# Reshaping a minibinder against an anti-sigma factor antagonist

The target is a bacterial anti-sigma factor antagonist, or possibly one domain of it. The site is a largely helical surface, with a hydrophobic patch bordered by polar and charged side chains.

Target sequence: MQVQESKKGTVLVVAPRGRLDASTAGEFQRRLSASIDGGETRILLDFSDLTNISSAGLRTLLAAAKRLQGRNGQFAICGLRENVASAFKRSGFHEIIKIFPDESAALASYI

The starting binder had 64 residues in three helices: SPSRREQIRAVRRTQRYIREFRRARRRGYTRAIRRVERILERLLDRLDRFAEREGLTLNEIFAQ

A model of the two together, with the target as the first chain:
């Protein structure tokens, strides 16, 4: 899984491409954990190039949210494609992770 | 079928525990947050194994 990272002010923007499933979730979780442990407390996941997410993928998001909560951090997602957005809605995950239509909207929400 | 019934029950439990996680996090209940998170991890892993076995997408799992 290819992952692009950039900083926008104090926010680390992490943009995976492809699938977030059982085969990729472990590496993605380790990457996020390393960034958080290294001091990043404001993370935006740009899922505009994410084509699919599984339950294993949702688990990695839960782990990241938990890790950031312990550090008073902020965690949001933007740019969900329709099929991924539907999965979030059907599972109820949209109730525990903030979701924005695009990067601009999400970045405006960070203090 | 027992498999379908088990899937529906696991899906409903997952949705319920997601709401409990949100509630516990809003209230700052640290022990409840940890307990619910562990339960969710197990449920999501179970749903992932079921989806793989049945050839189902996440949308299809939660559409039940």
């Amino acid at each position: 899984m290819q992952v692009q990272e950039s900083k926008k002010g104090t926010v680390l923007v992490v943009a995976p491409r492809g699938r977030l499933d059982a085969s990729t979730a472990g590496e993605f979780q380790r990457r996020l954990s390393a960034s958080i442990d290294g001091g990043e407390t404001r993370i935006l996941l740009d899922f505009s190039d994410l084509t699919n997410i599984s339950s294993a993928g949702l688990r990695t998001l839960l782990a990241a949210a938990k890790r950031l909560q312990g550090r008073n951090g902020q965690f949001a997602i933007c740019g969900l494609r329709e099929n991924v957005a539907s999965a979030f809605k059907r599972s109820g995950f949209h109730e525990i992770i903030k979701i924005f239509p695009d990067e601009s909207a999400a970045l405006a929400s960070y203090i | 079928s027992p498999s379908r019934r088990e899937q529906i029950r696991a899906v409903r439990r997952t949705q319920r525990y997601i709401r409990e996680f949100r509630r516990a996090r809003r209230r700052g209940y640290t022990r409840a947050i940890r307990r619910v998170e562990r339960i969710l991890e197990r449920l999501l892993d179970r749903l992932d194994r079921f989806a793989e076995r049945e050839g189902l997408t996440l949308n299809e799992i939660f559409a039940q």

All structures here were predicted, and the binding outcomes were computed from their interfaces rather than measured. Each design was built on the current lead and compared with it. Swaps always refer to the binder.

## 1. Glu41Met/Leu58Ile

Binder Glu41, in helix 2, lay against target Arg59. Binder Leu58, in helix 3, touched target Ile53, Ser54, Ser55, Leu58 and Ala87.

The pair was predicted to boost binding and became the current lead. Met41 reached beyond target Arg59 to Leu62 and Ala63, while Ile58 kept its neighbors except Ser55. Methionine's flexible, nonpolar chain may have covered that helix better, though the swaps were not tested separately.

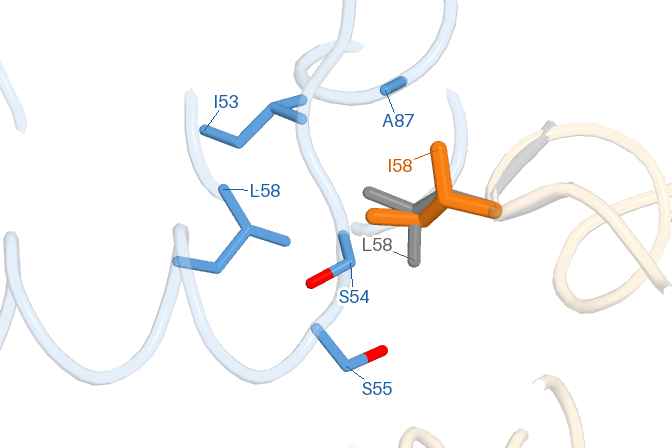
Leu58Ile beside target Ile53, Ser54, Ser55, Leu58 and Ala87, with the old side chain gray, the new one orange and target residues blue. These views use one predicted model apiece and draw its polar contacts as dashes; a bond that most other predictions lack is treated as absent in the text.

## 2. Arg34Ala/Asp48Gln

In binder helix 2, Arg34 had no lasting contact, while Asp48 hydrogen-bonded to target Ser54 and the backbone of Ser55 and Ala56.

Predicted affinity rose, making this the current lead. Gln48 preserved those bonds, and Ala34 just grazed target Lys66. Removing a positive charge near that lysine may have helped, but the contacts offer no clear explanation.

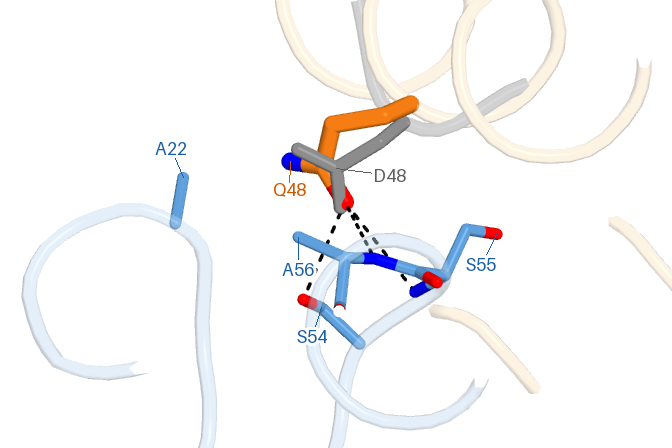
Asp48Gln with target Ala22, Ser54, Ser55 and Ala56.

## 3. Arg22Met/Phe62Leu

Binder Arg22, in helix 1, formed a salt bridge with target Glu95 and touched Ile96. Binder Phe62, in helix 3, rested on target Arg90 and Ser91.

This design came out far behind in the prediction and was dropped. It could not be placed reliably on the target. Losing the salt bridge, the broad aromatic ring or both could have been responsible.

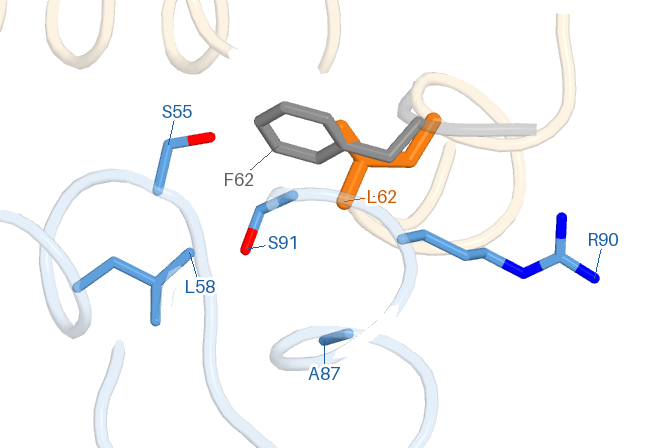
Phe62Leu near target Ala87, Arg90 and Ser91.

## 4. Glu37Arg/Leu47Ile

Both positions lie in binder helix 2, where Glu37 contacted target Leu62 and Lys66, and Leu47 only brushed target Ser55.

The swaps were predicted to diminish binding sharply and were discarded. No dependable binding arrangement emerged. Arginine may have been repelled by target Lys66, and isoleucine, branched close to the backbone, may have unsettled the helix.

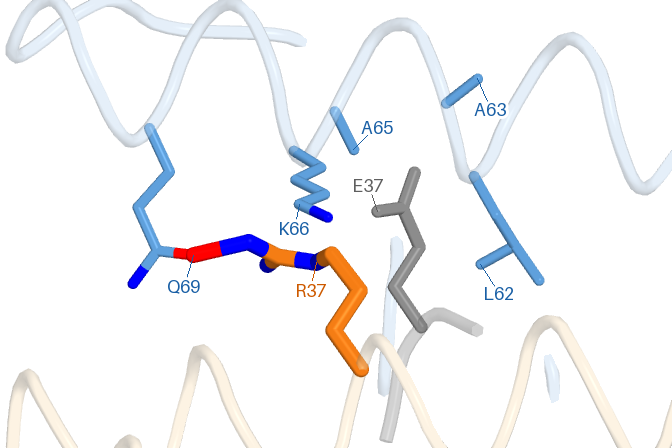
Glu37Arg near target Leu62, Ala65, Lys66 and Gln69.

## 5. Leu44Arg/Glu52Leu

Binder Leu44 sat mid-interface among target Leu58, Arg59 and Phe93. Binder Glu52, farther along helix 2, made glancing contact with target Ala22.

Predicted affinity fell steeply, so the current lead stayed. The model of the complex was uncertain. Arg44 is the likelier culprit, since it would put a charge into a hydrophobic patch beside another arginine.

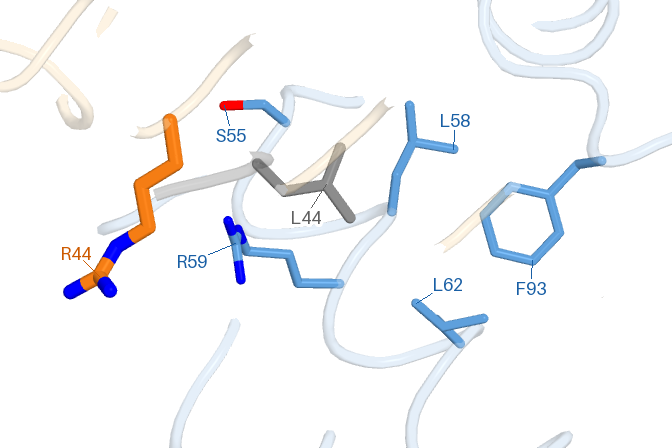
Leu44Arg with target Ser55, Leu58, Arg59, Leu62 and Phe93.

## 6. Ile33Leu/Asn59Gln

Binder Ile33, in helix 2, skimmed target Lys66 and Gln69. Binder Asn59, in helix 3, hydrogen-bonded to target Ser86 and the backbone of Asn83 and Ala87.

The combination was predicted to be strongly deleterious and was not kept. Leu33 settled against target Lys66 and Gln69, but Gln59 touched target Asn83 and Ala87 without hydrogen bonds. Binder Gln48 also lost its bonds to target Ser54 and Ala56. One extra methylene probably carried the amide at position 59 past its partners.

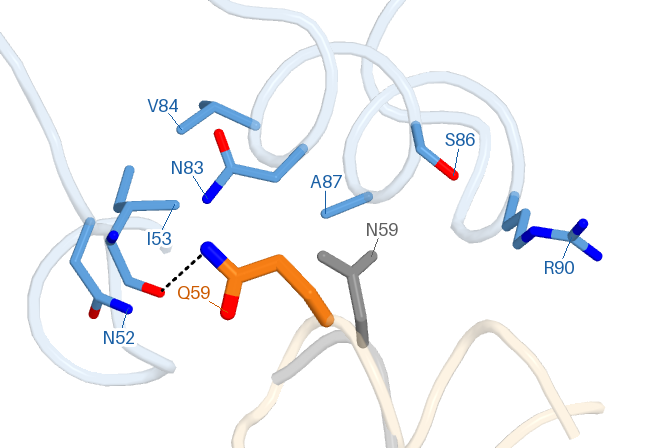
Asn59Gln near target Asn83, Ser86, Ala87 and Arg90.

## 7. Leu40Glu/Gln48Phe

In binder helix 2, Leu40 leaned on target Leu62, and Gln48 hydrogen-bonded to target Ser54, Ser55 and Ala56.

The prediction put this design far behind, without a trustworthy binding position, and it was set aside. Either swap could explain that: glutamate is costly to bury against leucine, and a phenylalanine ring cannot replace an amide's hydrogen bonds.

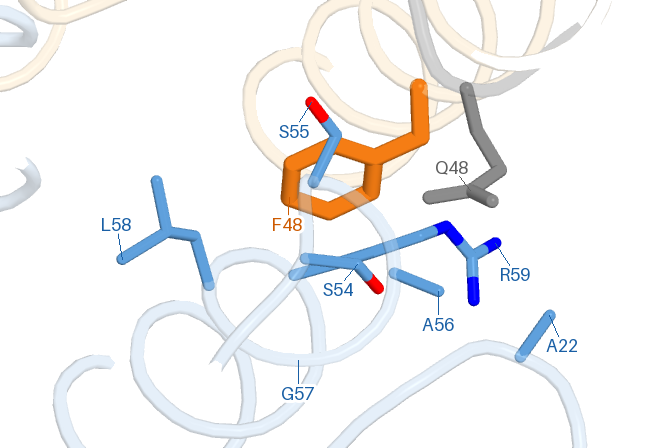
Gln48Phe, laid onto the earlier design's pose, near target Ser54, Ser55 and Ala56.

## 8. Gln15His/Arg38Asp

Binder Gln15, in helix 1, hydrogen-bonded to the backbone of target Arg90. Binder Arg38, in helix 2, had no consistent partner.

These swaps were predicted to be beneficial and gave the new current lead. His15 retained the backbone bond, and Asp38 formed a salt bridge with target Lys66. The charge reversal is a plausible source of the gain, although histidine may have contributed.

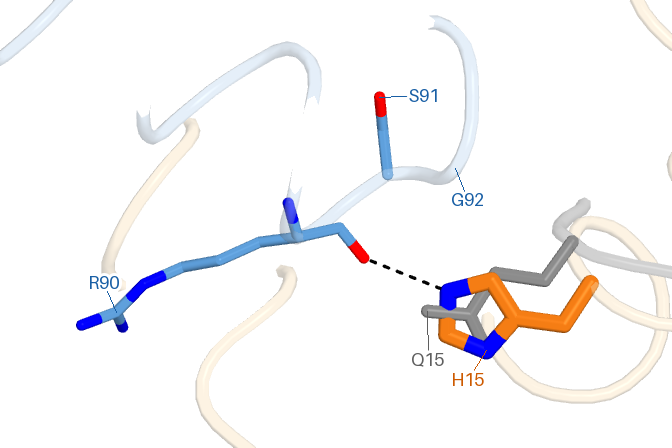
Gln15His with target Arg90, Ser91 and Gly92.

## 9. Ile18Arg/Arg25Asn

In binder helix 1, Ile18 nestled against target Gly92, Phe93 and Ile96, while Arg25 hydrogen-bonded to the backbone of target Ile96.

Predicted affinity dropped a long way, and neither swap was kept. The binder's placement became unreliable. Arginine probably suited the nonpolar patch poorly, and asparagine may have been too short to reach the backbone.

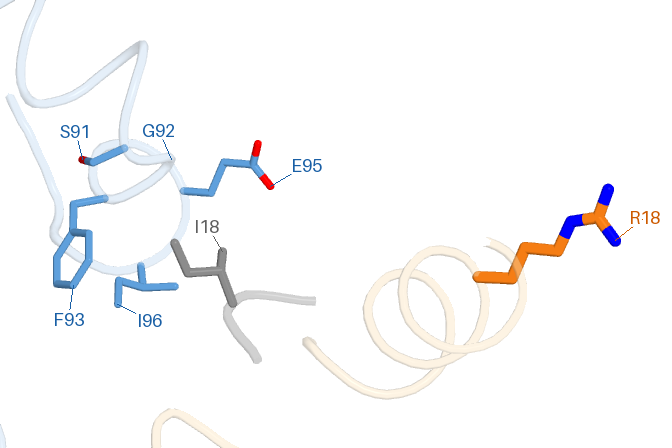
Ile18Arg, laid onto the earlier design's pose, near target Gly92, Phe93 and Ile96.

## 10. Ile33Met/Glu37Leu

Binder Ile33 lightly touched target Gln69, and binder Glu37 lay across target Leu62 and Lys66.

The pair was predicted to be neutral, leaving the current lead in place. Met33 pressed against target Gln69 and Leu37 stayed on Lys66, but both Leu37 and binder Leu40 were out of touch with target Leu62. Small gains and losses may have canceled.

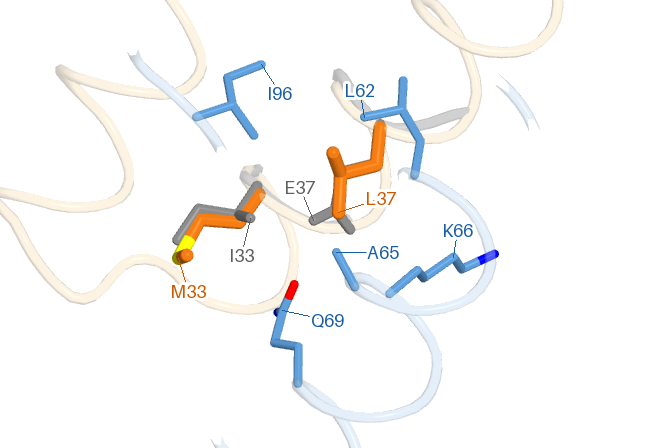
Glu37Leu and Ile33Met near target Leu62, Lys66 and Gln69.

## 11. Arg22Met/Glu37Leu

Binder Arg22 was salt-bridged to target Glu95, while binder Glu37 contacted target Leu62 and Lys66.

Predicted binding was essentially unchanged, and the swaps were not adopted. Met22 still touched target Glu95, and Leu37 touched Lys66. The salt bridge therefore seemed dispensable, which casts suspicion on Phe62Leu in design 3, although the background differed.

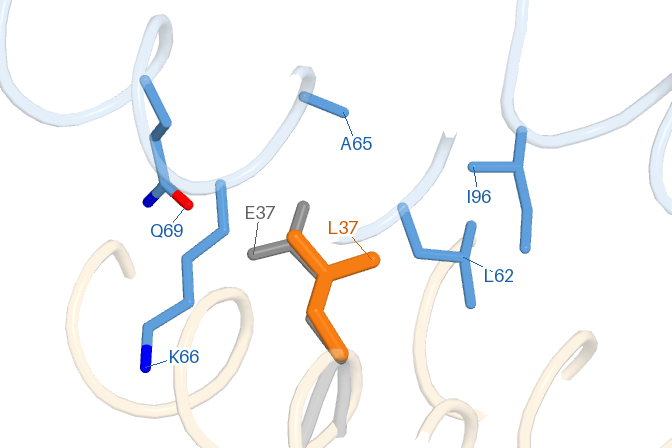
Glu37Leu near target Leu62, Ala65 and Lys66.

## 12. Glu37Met/Ile58Leu

Binder Glu37 met target Leu62 and Lys66, and binder Ile58 met target Ser54, Leu58 and Ala87.

This design came out level in the prediction, so the current lead held. Met37 added target Ala65, and the restored leucine added target Ile53 and Ser55, to no net benefit. Position 58 apparently accepted either isomer, hinting that Met41 mattered more in design 1.

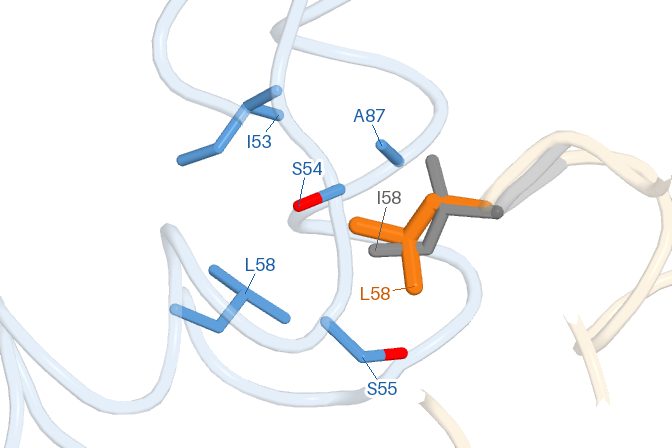
Ile58Leu with target Ile53, Ser54, Ser55, Leu58 and Ala87.

## 13. Leu44Gln/Ala63Leu

Binder Leu44 was surrounded by target Ser55, Leu58, Arg59 and Phe93. Binder Ala63, in the tail after helix 3, scarcely reached target Arg90.

The swaps were predicted to diminish binding greatly and were left behind. The modeled complex was unreliable. Together with design 5, this suggests that position 44 needs a nonpolar side chain, charged or uncharged polar ones both fitting poorly, though each came with a second swap.

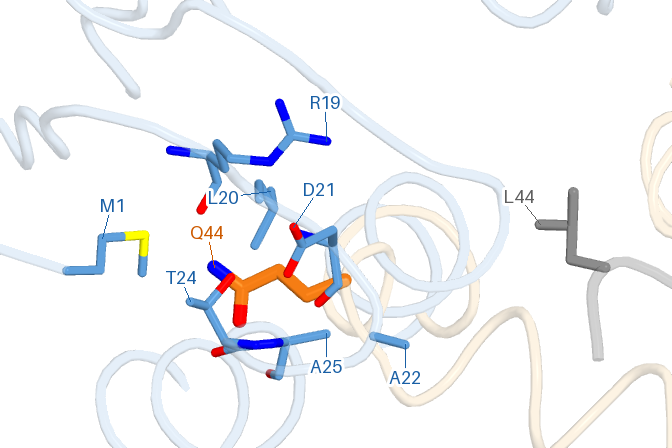
Leu44Gln, laid onto the earlier design's pose, with target Arg19, Leu20, Asp21 and Ala22.

## 14. Asp45Arg/Asn59Tyr

Binder Asp45, in helix 2, formed a salt bridge with target Arg59. Binder Asn59 hydrogen-bonded to target Asn83, Ser86 and Ala87, and through a backbone bond to Arg90.

Predicted affinity fell heavily, and the design was dropped. Arg45 put a like charge next to target Arg59, while Tyr59 lay against target Ile53 and Val84 without the old hydrogen bonds. Binder Gln48 lost its bonds to target Ser54 and Ser55. Repulsion and the bulky ring may both have displaced the binder.

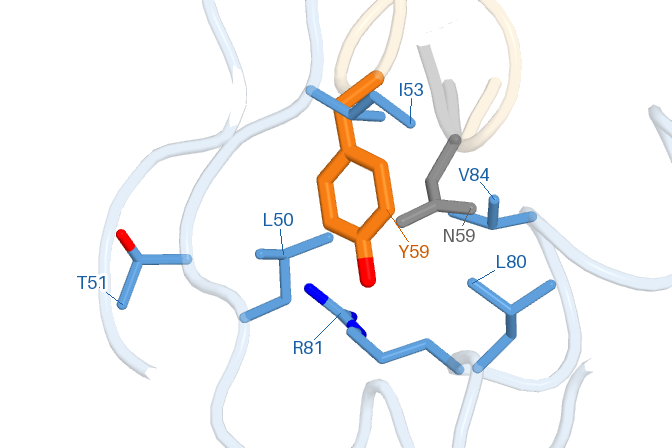
Asn59Tyr, with the old binder laid onto the new pose, near target Ile53, Leu80 and Val84.

## 15. Ala34Phe/Phe62Tyr

Binder Ala34 sat at the edge of target Lys66, and binder Phe62 covered target Arg90 and Ser91.

The pair was predicted to be highly deleterious and was not carried forward. No convincing complex was found. Phe34 may have crowded the lysine, or position 62 may have a fit too exacting for either tyrosine's hydroxyl or the leucine tried earlier.

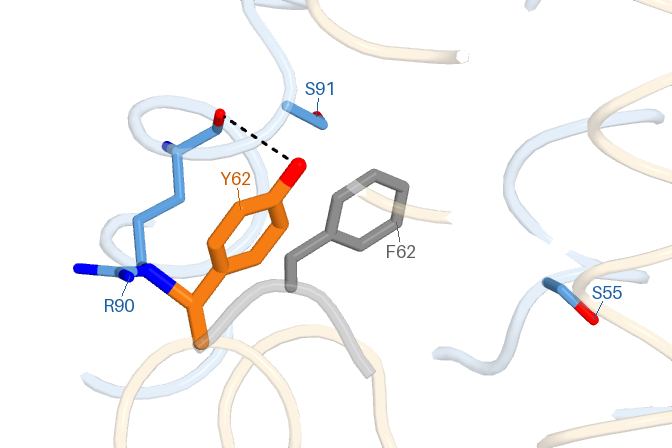
Phe62Tyr with target Ser55, Arg90 and Ser91.

## 16. Arg22Lys/Asp45Glu

Binder Arg22 and Asp45 formed salt bridges with target Glu95 and Arg59, respectively.

Predicted affinity held steady, as did the current lead. Lys22 and Glu45 kept both bridges, probably because their flexible chains could accommodate the change in reach.

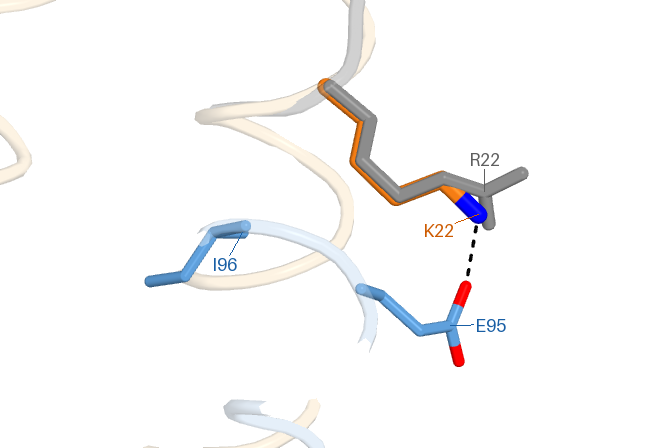
Arg22Lys with target Glu95 and Ile96.

## What this target wants from a binder

Design 8 was the best overall, far ahead of the start in predicted binding and with a confidently modeled interface. It carried Gln15His/Arg34Ala/Arg38Asp/Glu41Met/Asp48Gln/Leu58Ile.

Final sequence: SPSRREQIRAVRRTHRYIREFRRARRRGYTRAIARVEDILMRLLDRLQRFAEREGLTINEIFAQ

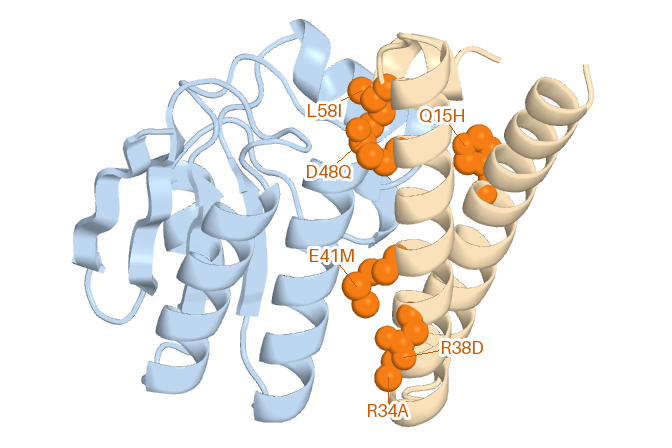
The final complex, with the target pale blue, the binder pale orange and side chains that differ from the start as orange spheres.

Because swaps came in pairs, single-position preferences remain inferences. The predictions favor a hydrophobic center: binder Ile18, Leu40, Met41 and Leu44 over target Leu58, Leu62, Phe93 and Ile96. They also favor leucine or isoleucine at binder position 58, and phenylalanine at 62 against target Arg90 and Ser91.

Around that center, they favor hydrogen bonds from binder His15 to target Arg90, Arg25 to target Ile96, Gln48 to target Ser54 through Ala56, and Asn59 to target Asn83, Ser86 and Ala87. Acidic side chains suit binder positions 38 and 45, facing target Lys66 and Arg59. Binder positions 22 and 37 appear more forgiving, with methionine tolerated at both.

The predictions argue against polar or charged side chains in the hydrophobic center, positive charges facing target Arg59 or Lys66, and larger replacements for the binder's hydrogen-bonding Gln48 and Asn59.